The starting design is an 88-residue minibinder that lies with its second and third helices against the target, a bacterial virulence factor domain-containing protein.

Target sequence: MKLTVIKWRDIPTQVMIKKSRREVEKLQLDNRFMEAVDSAATLGDSTDADAYLTDWHNEVTEIADGDLKEPVETKAAELEAAFTDEVLLSYVNNAGYKP

Starting design: HAYYKIIDILSKYAETQSEETEELEEQIRLAKKYKKDLKILKKIFKIIMKEAGKNASPEEYLEVKRKLFRILYILAQLYKDLMVLLSP

Structure prediction before any mutation:
């Protein structure tokens, strides 16, 4: 099954797992992540809607079949812990890219 | 300014768009609708940002930009979510 992290540039916002067309589990990360995207996009050089939309992308990883909820929650917790407020601010100050 | 009213209308439209259907045909219809909405919104974005660039203060310009990006995000996310559900 597929584990997907939805990102704007290098900032994650959502974790999703899909086992089949009808078996999808998703979890929105804390609002501070979307606030970081808002800040990076608004303060950045882009005034083009196409550029903004193109920078939204999915990072897909194959994982072993199993329960949907536990892997989604585990990945979300990993991202929440890795992206402290200080780390997230460093991404915002680098136009949404990893410093 | 007149574009603030347009932004408010678009924001309310985007926020009322919620996708809770399991019917395949309705999912396809909504994906096509949101794809079309995004095309129109890209054009509106360009027009409003051009007008704000002429007349708005720097603070107002960033506020307009932020609101428009949020509308784009909401509709794009709805479209992407449907595309995930529709993929094999």
């Amino acid at each position: 099954m597929k584990l997907t992290v939805i990102k704007w540039r290098d900032i994650p916002t959502q974790v999703m797992i899909k086992k089949s067309r009808r078996e999808v589990e998703k979890l929105q990360l804390d609002n501070r992540f979307m606030e970081a995207v808002d800040s990076a996009a608004t303060l950045g050089d882009s005034t083009d809607a196409d550029a903004y939309l193109t920078d939204w992308h999915n990072e897909v990883t194959e994982i072993a079949d199993g329960d949907l909820k536990e892997p989604v929650e585990t990945k979300a917790a990993e991202l929440e812990a890795a992206f402290t407020d200080e780390v997230l601010l460093s991404y915002v100050n680098n136009a949404g890219y990893k410093p | 300014h007149a574009y603030y009213k347009i932004i408010d209308i678009l924001s309310k439209y985007a926020e009322t768009q919620s996708e809770e259907t399991e019917e395949l045909e309705e999912q396809i219809r909504l994906a096509k609708k949101y794809k079309k909405d995004l095309k129109i919104l890209k054009k509106i974005f360009k027009i409003i940002m051009k007008e704000a660039g002429k007349n708005a203060s720097p603070e107002e310009y960033l506020e307009v930009k932020r609101k428009l990006f949020r509308i784009l995000y909401i509709l794009a996310q709805l479209y992407k979510d449907l595309m995930v559900l529709l993929s094999p």

The binder's third helix makes most of the contacts, running from the target's helices around Thr42 and Tyr52 to its strands around Met16 and Lys26. The second helix adds a patch by target Ala49 and Asp50. All structures and binding outcomes here are computed, not measured in a lab.

Would the R70A+Y73K design bind better or worse than the start? Far worse, by prediction. In the third helix, Arg70 forms a salt bridge with target Asp38, and Tyr73 rests against target Met34, Tyr52 and Trp56. With both replaced, the binder cannot be placed reliably. Either loss could be responsible, and the start remains the running best.

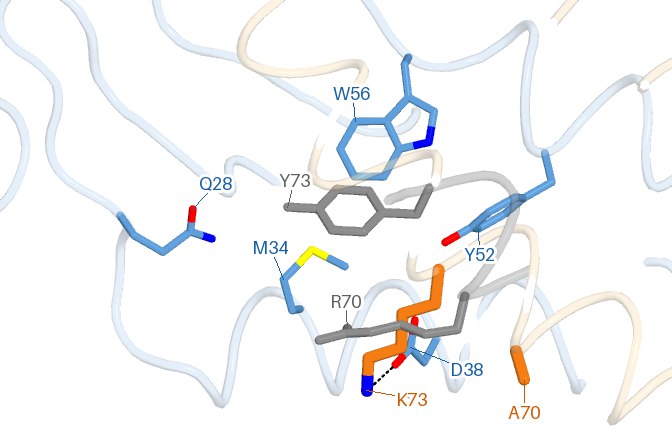
R70A+Y73K, with old side chains gray, new ones orange, and target residues including Asp38, Tyr52 and Trp56 blue. Throughout, dashed lines are the polar contacts of just the one model drawn; the discussion ignores those that don't recur across predictions.

Does K65T+V84D raise, lower or preserve binding? It lowers predicted binding. Lys65, in the third helix, hydrogen-bonds to the backbone of target Thr42, Gly44 and Ser46, whereas the shorter threonine merely touches Thr42. Farther along, Asp84 keeps valine's backbone hydrogen bond to target Lys18 but loses its contact with Met16. Neither change is kept.

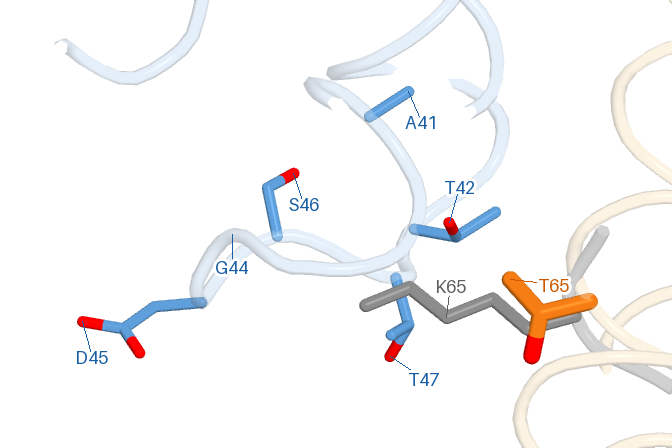
K65T beside target Thr42, Gly44 and Ser46.

Should V84A be avoided? Not necessarily; it is predicted to be neutral. Alanine also gives up target Met16 while keeping the backbone bond to Lys18, which suggests that valine's packing contributes little here. The running best stands.

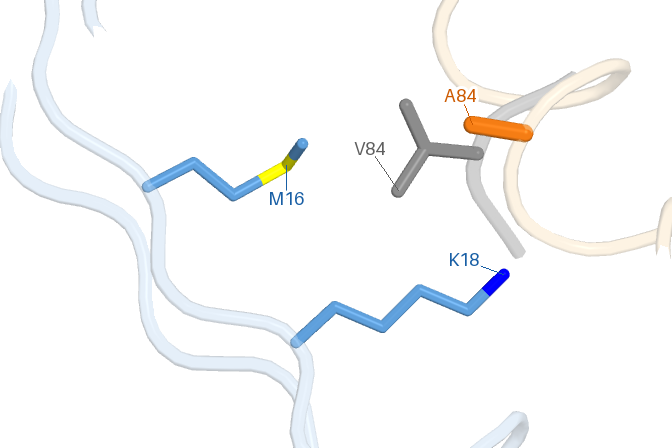
V84A beside target Met16 and Lys18.

Imagine a design that differs from the running best only by Q27G+R70E. How would its affinity compare? Modelled affinity is far lower, with no dependable binding arrangement. Gln27, in the second helix, has no steady target contact, though glycine could loosen that helix. Glu70 puts a negative charge where arginine pairs with target Asp38, so repulsion is another plausible cause.

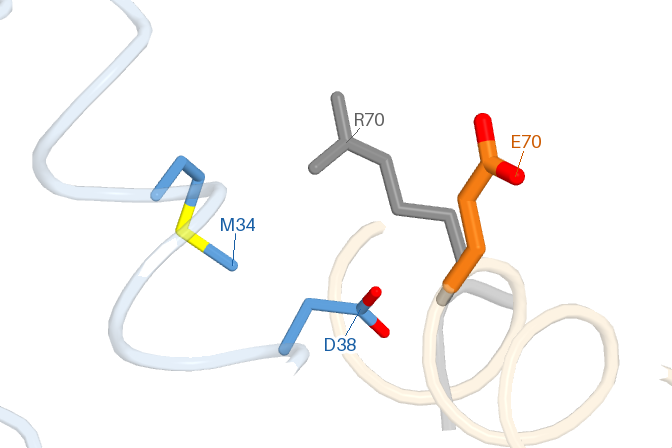
R70E with target Met34 and Asp38.

What effect does L24W+K65H have on affinity? Predicted affinity decreases sharply. Leu24, in the second helix, only grazes target Arg21, while Lys65 bonds to the target backbone, and the variant finds no convincing placement. Histidine probably lacks lysine's reach and steady charge, although the bulky tryptophan may share the blame.

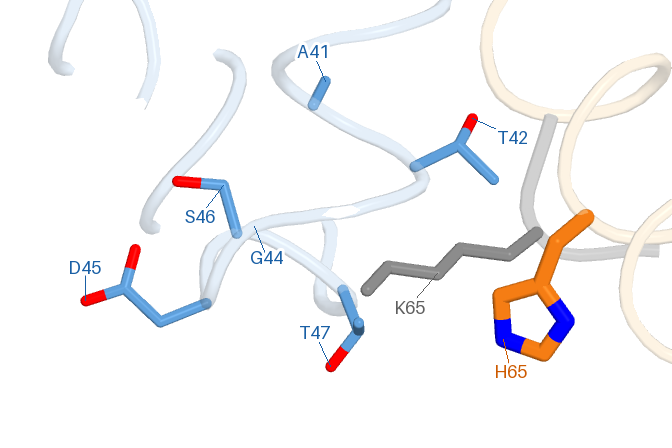
K65H near target Thr42, Gly44 and Ser46.

What happens when the binder carries L62S+Y73L? Binding is expected to deteriorate. Early in the third helix, Ser62 keeps only a trace of leucine's contact with target Thr42. Leu73 still meets target Met34 and Trp56 but loses Tyr52. Thinner packing at one or both sites seems to outweigh contacts gained elsewhere.

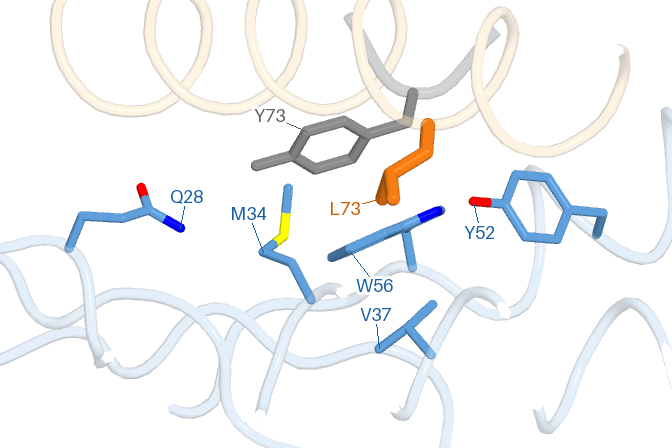
Y73L among target Met34, Tyr52 and Trp56.

Would K65L alone bind better or worse than the running best? Far worse in the prediction, which yields no trustworthy complex. Leucine's side chain cannot donate hydrogen bonds to the backbone of target Thr42, Gly44 and Ser46. This isolated change suggests that the site needs lysine's long, charged donor, in keeping with the threonine and histidine designs.

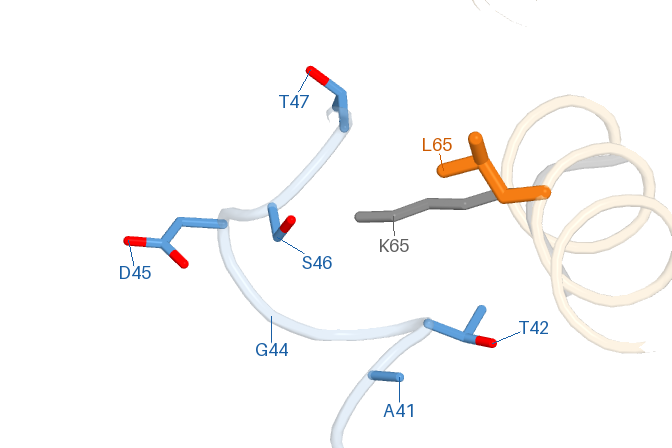
K65L overlaid on the earlier design's pose, near target Thr42, Gly44 and Ser46.

Does E19V raise, lower or preserve binding? It raises predicted binding and becomes the running best. Neither glutamate nor valine at this binder loop position steadily touches the target, so direct contacts do not explain the gain. The effect may be indirect: binder Met49 now meets target Thr47, and binder Tyr73 hydrogen-bonds to target Gln14.

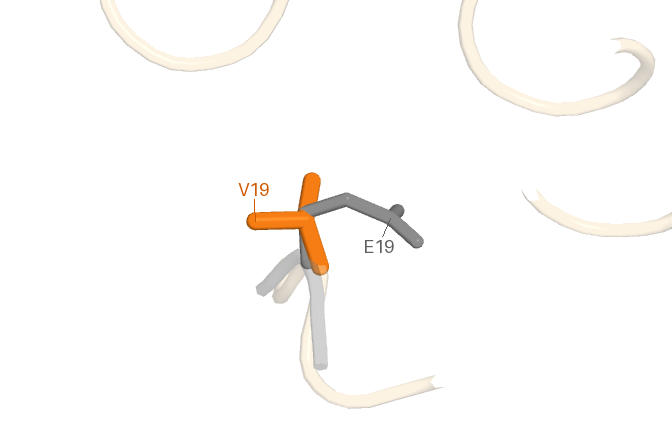
E19V, with no target residue close enough to draw.

Should Q77L+M83E be avoided? No, it greatly boosts computed binding, and both third-helix changes are carried forward. Gln77 hydrogen-bonds to target Gln14, whereas Leu77 nestles against Ile6, Gln14 and Trp56 on the target's strands. Met83 has no steady partner, and Glu83 only brushes target Asn58. Covering a largely nonpolar patch with leucine is the likelier explanation, though the changes are not tested separately.

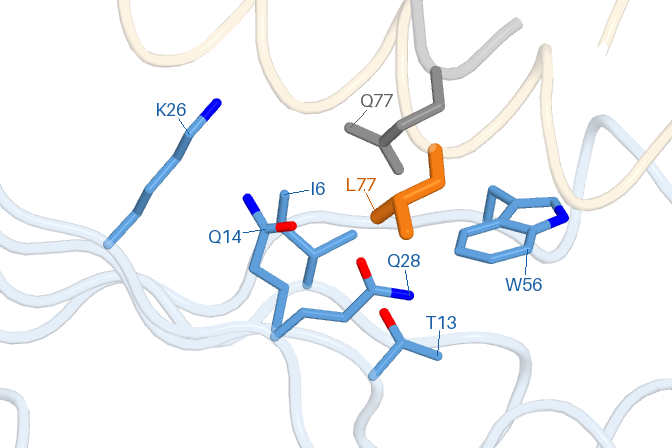
Q77L among target Ile6, Gln14 and Trp56.

Suppose this new running best takes on L24F+F69L. How would its affinity compare? Predicted affinity is much lower. Phe24 keeps leucine's contact with target Arg21 and adds Arg22. In the third helix, Leu69 touches target Ala41, Thr42 and Tyr52, as phenylalanine does. Elsewhere, however, binder Met49 loses target Thr47 and binder Leu77 loses target Trp56, suggesting a looser overall fit.

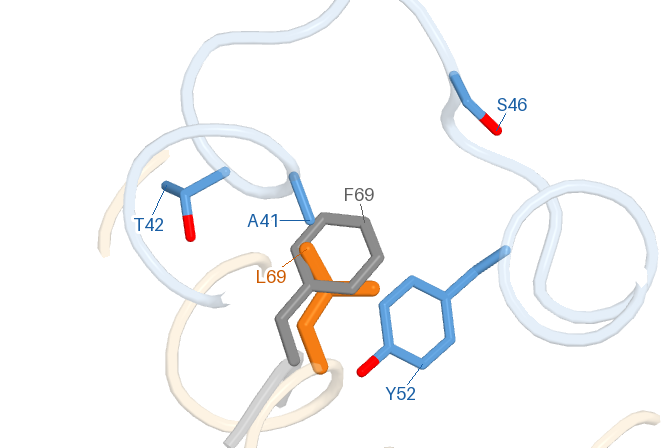
F69L beside target Ala41, Thr42 and Tyr52.

How does Q27M+D81T affect affinity? Computed affinity decreases steeply. In the running best, Gln27 now hydrogen-bonds to target Arg21, a link methionine does not make. In the third helix, Thr81 retains aspartate's contacts with target Gln14 and Met16 but loses both the salt bridge and the packing with Lys26. This pair alone cannot tell us which loss matters.

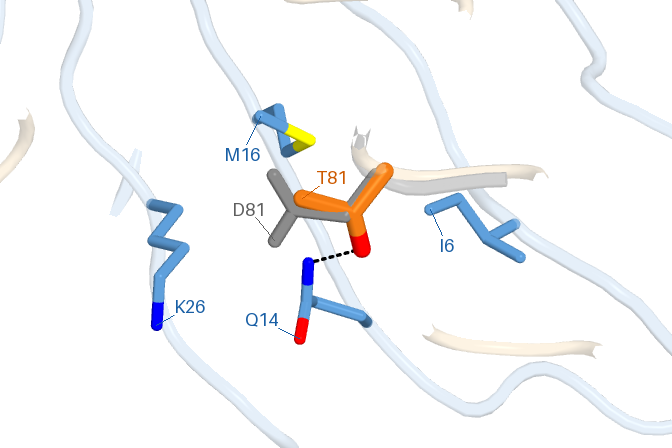
D81T with target Gln14, Met16 and Lys26.

What happens when the binder carries F69L by itself? Binding is predicted to deteriorate badly, so this change needs no help from L24F to do harm. Leu69 again keeps the same target neighbours, while binder Leu77 loses target Trp56 and binder Asp81 loses target Met16. Perhaps the broad aromatic ring seats the whole helix in a way leucine cannot.

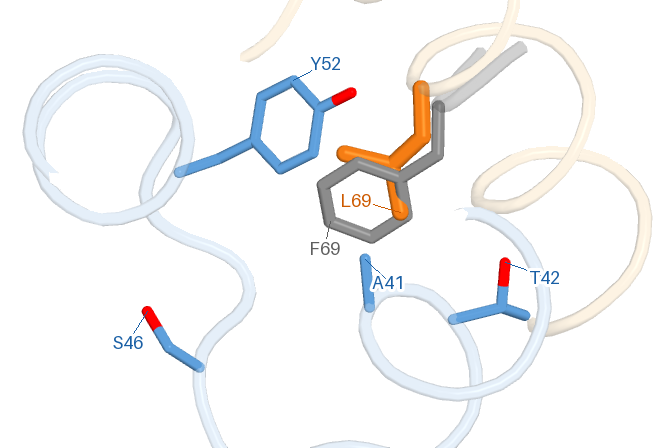
F69L near target Ala41, Thr42, Ser46 and Tyr52.

Would R66T+F69S bind better or worse than the running best? Far worse, as modelled, and without a reliable position on the target. The changes remove the arginine that leans on target Thr42 and the ring that covers target Ala41, Thr42 and Tyr52. Small, polar serine probably leaves that patch unfilled, though Thr66 may contribute too.

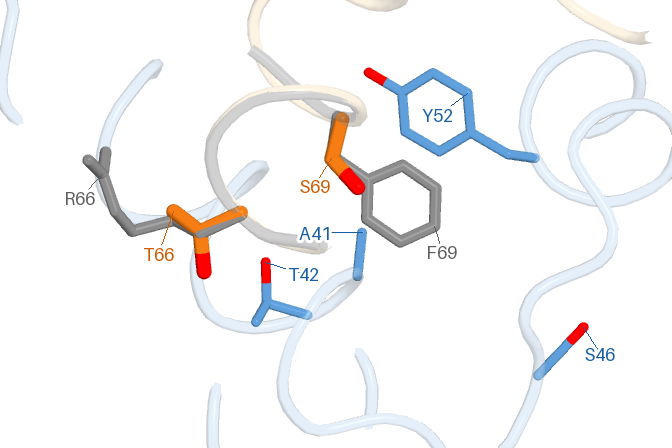
R66T+F69S overlaid on the earlier design's pose, by target Ala41, Thr42 and Tyr52.

Does L62I+D81T raise, lower or preserve binding? It raises predicted binding, and both changes join the running best. Ile62 skims target Thr42, just as Leu62 does by this stage. Thr81 gives up the salt bridge but this time stays against target Lys26, while keeping Gln14 and Met16. These contacts do not explain the gain. They do suggest that the bridge is dispensable, and that Q27M had a part in the earlier drop.

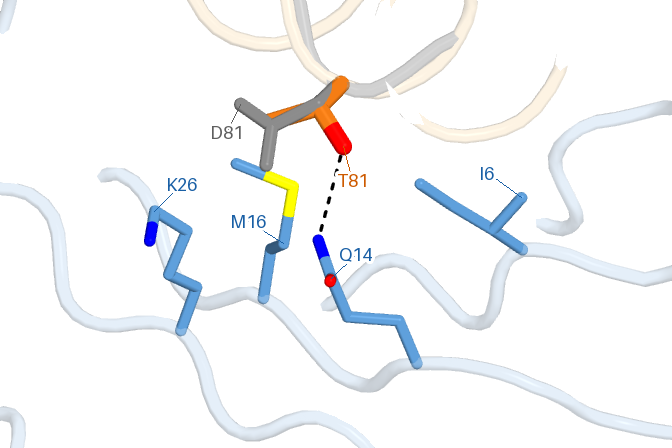
D81T among target Ile6, Gln14, Met16 and Lys26.

Should F69Y+L72A be avoided? Yes, predicted binding drops a long way. Tyr69 gains a backbone hydrogen bond with target Tyr52 but loses Thr42. One turn along, Ala72 still touches target Tyr52 and Leu53, with less bulk than leucine. The second helix also loses contacts with target Thr47 and Ala49, so the added hydroxyl, the smaller side chain or both may disturb the fit.

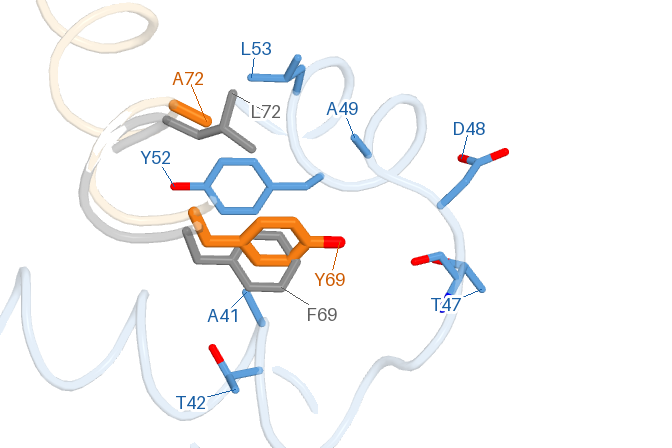
F69Y+L72A by target Ala41, Thr42, Tyr52 and Leu53.

Picture the running best with only E83T added. How would its affinity compare? Predicted affinity is roughly unchanged, and the change is not kept. Threonine turns glutamate's glancing contact with target Asn58 into a hydrogen bond, but at the interface's edge that may be worth little more than a bond to water.

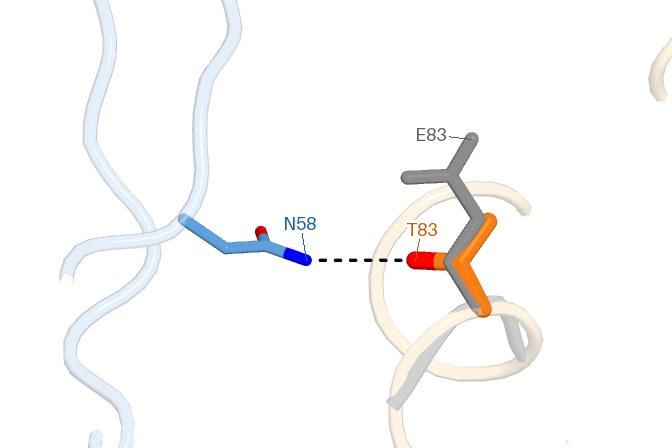
E83T beside target Asn58.

The best design overall carries E19V+L62I+Q77L+D81T+M83E. It is predicted to bind far better than the start, with a confidently modelled interface.

Its sequence: HAYYKIIDILSKYAETQSVETEELEEQIRLAKKYKKDLKILKKIFKIIMKEAGKNASPEEYIEVKRKLFRILYILALLYKTLEVLLSP

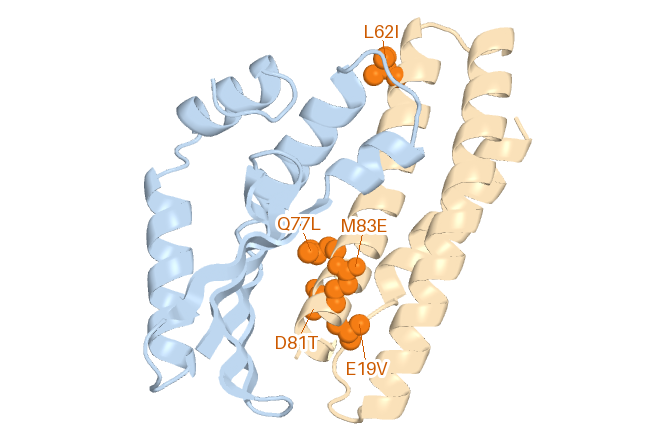
The whole final complex, with the target pale blue, the binder pale orange, and side chains that differ from the start as orange spheres.

What, then, does this target want? The predictions favor a binder helix with lysine at 65, reaching the target backbone at Thr42, Gly44 and Ser46, and phenylalanine at 69, covering target Ala41, Thr42 and Tyr52. Single changes support both. Paired changes point, less firmly, to arginine at 70 opposite target Asp38, leucine at 72, tyrosine at 73, and leucine at 77 against target Ile6 and Trp56. Binder position 81 can take threonine, at least alongside Ile62, while 83 tolerates threonine and 84 alanine.

The predictions disfavor replacing binder Lys65 or Phe69, even with a leucine that preserves the ring's neighbours. They also caution against removing or reversing the charge at 70, shrinking the side chains at 72 and 73, and giving up Gln27.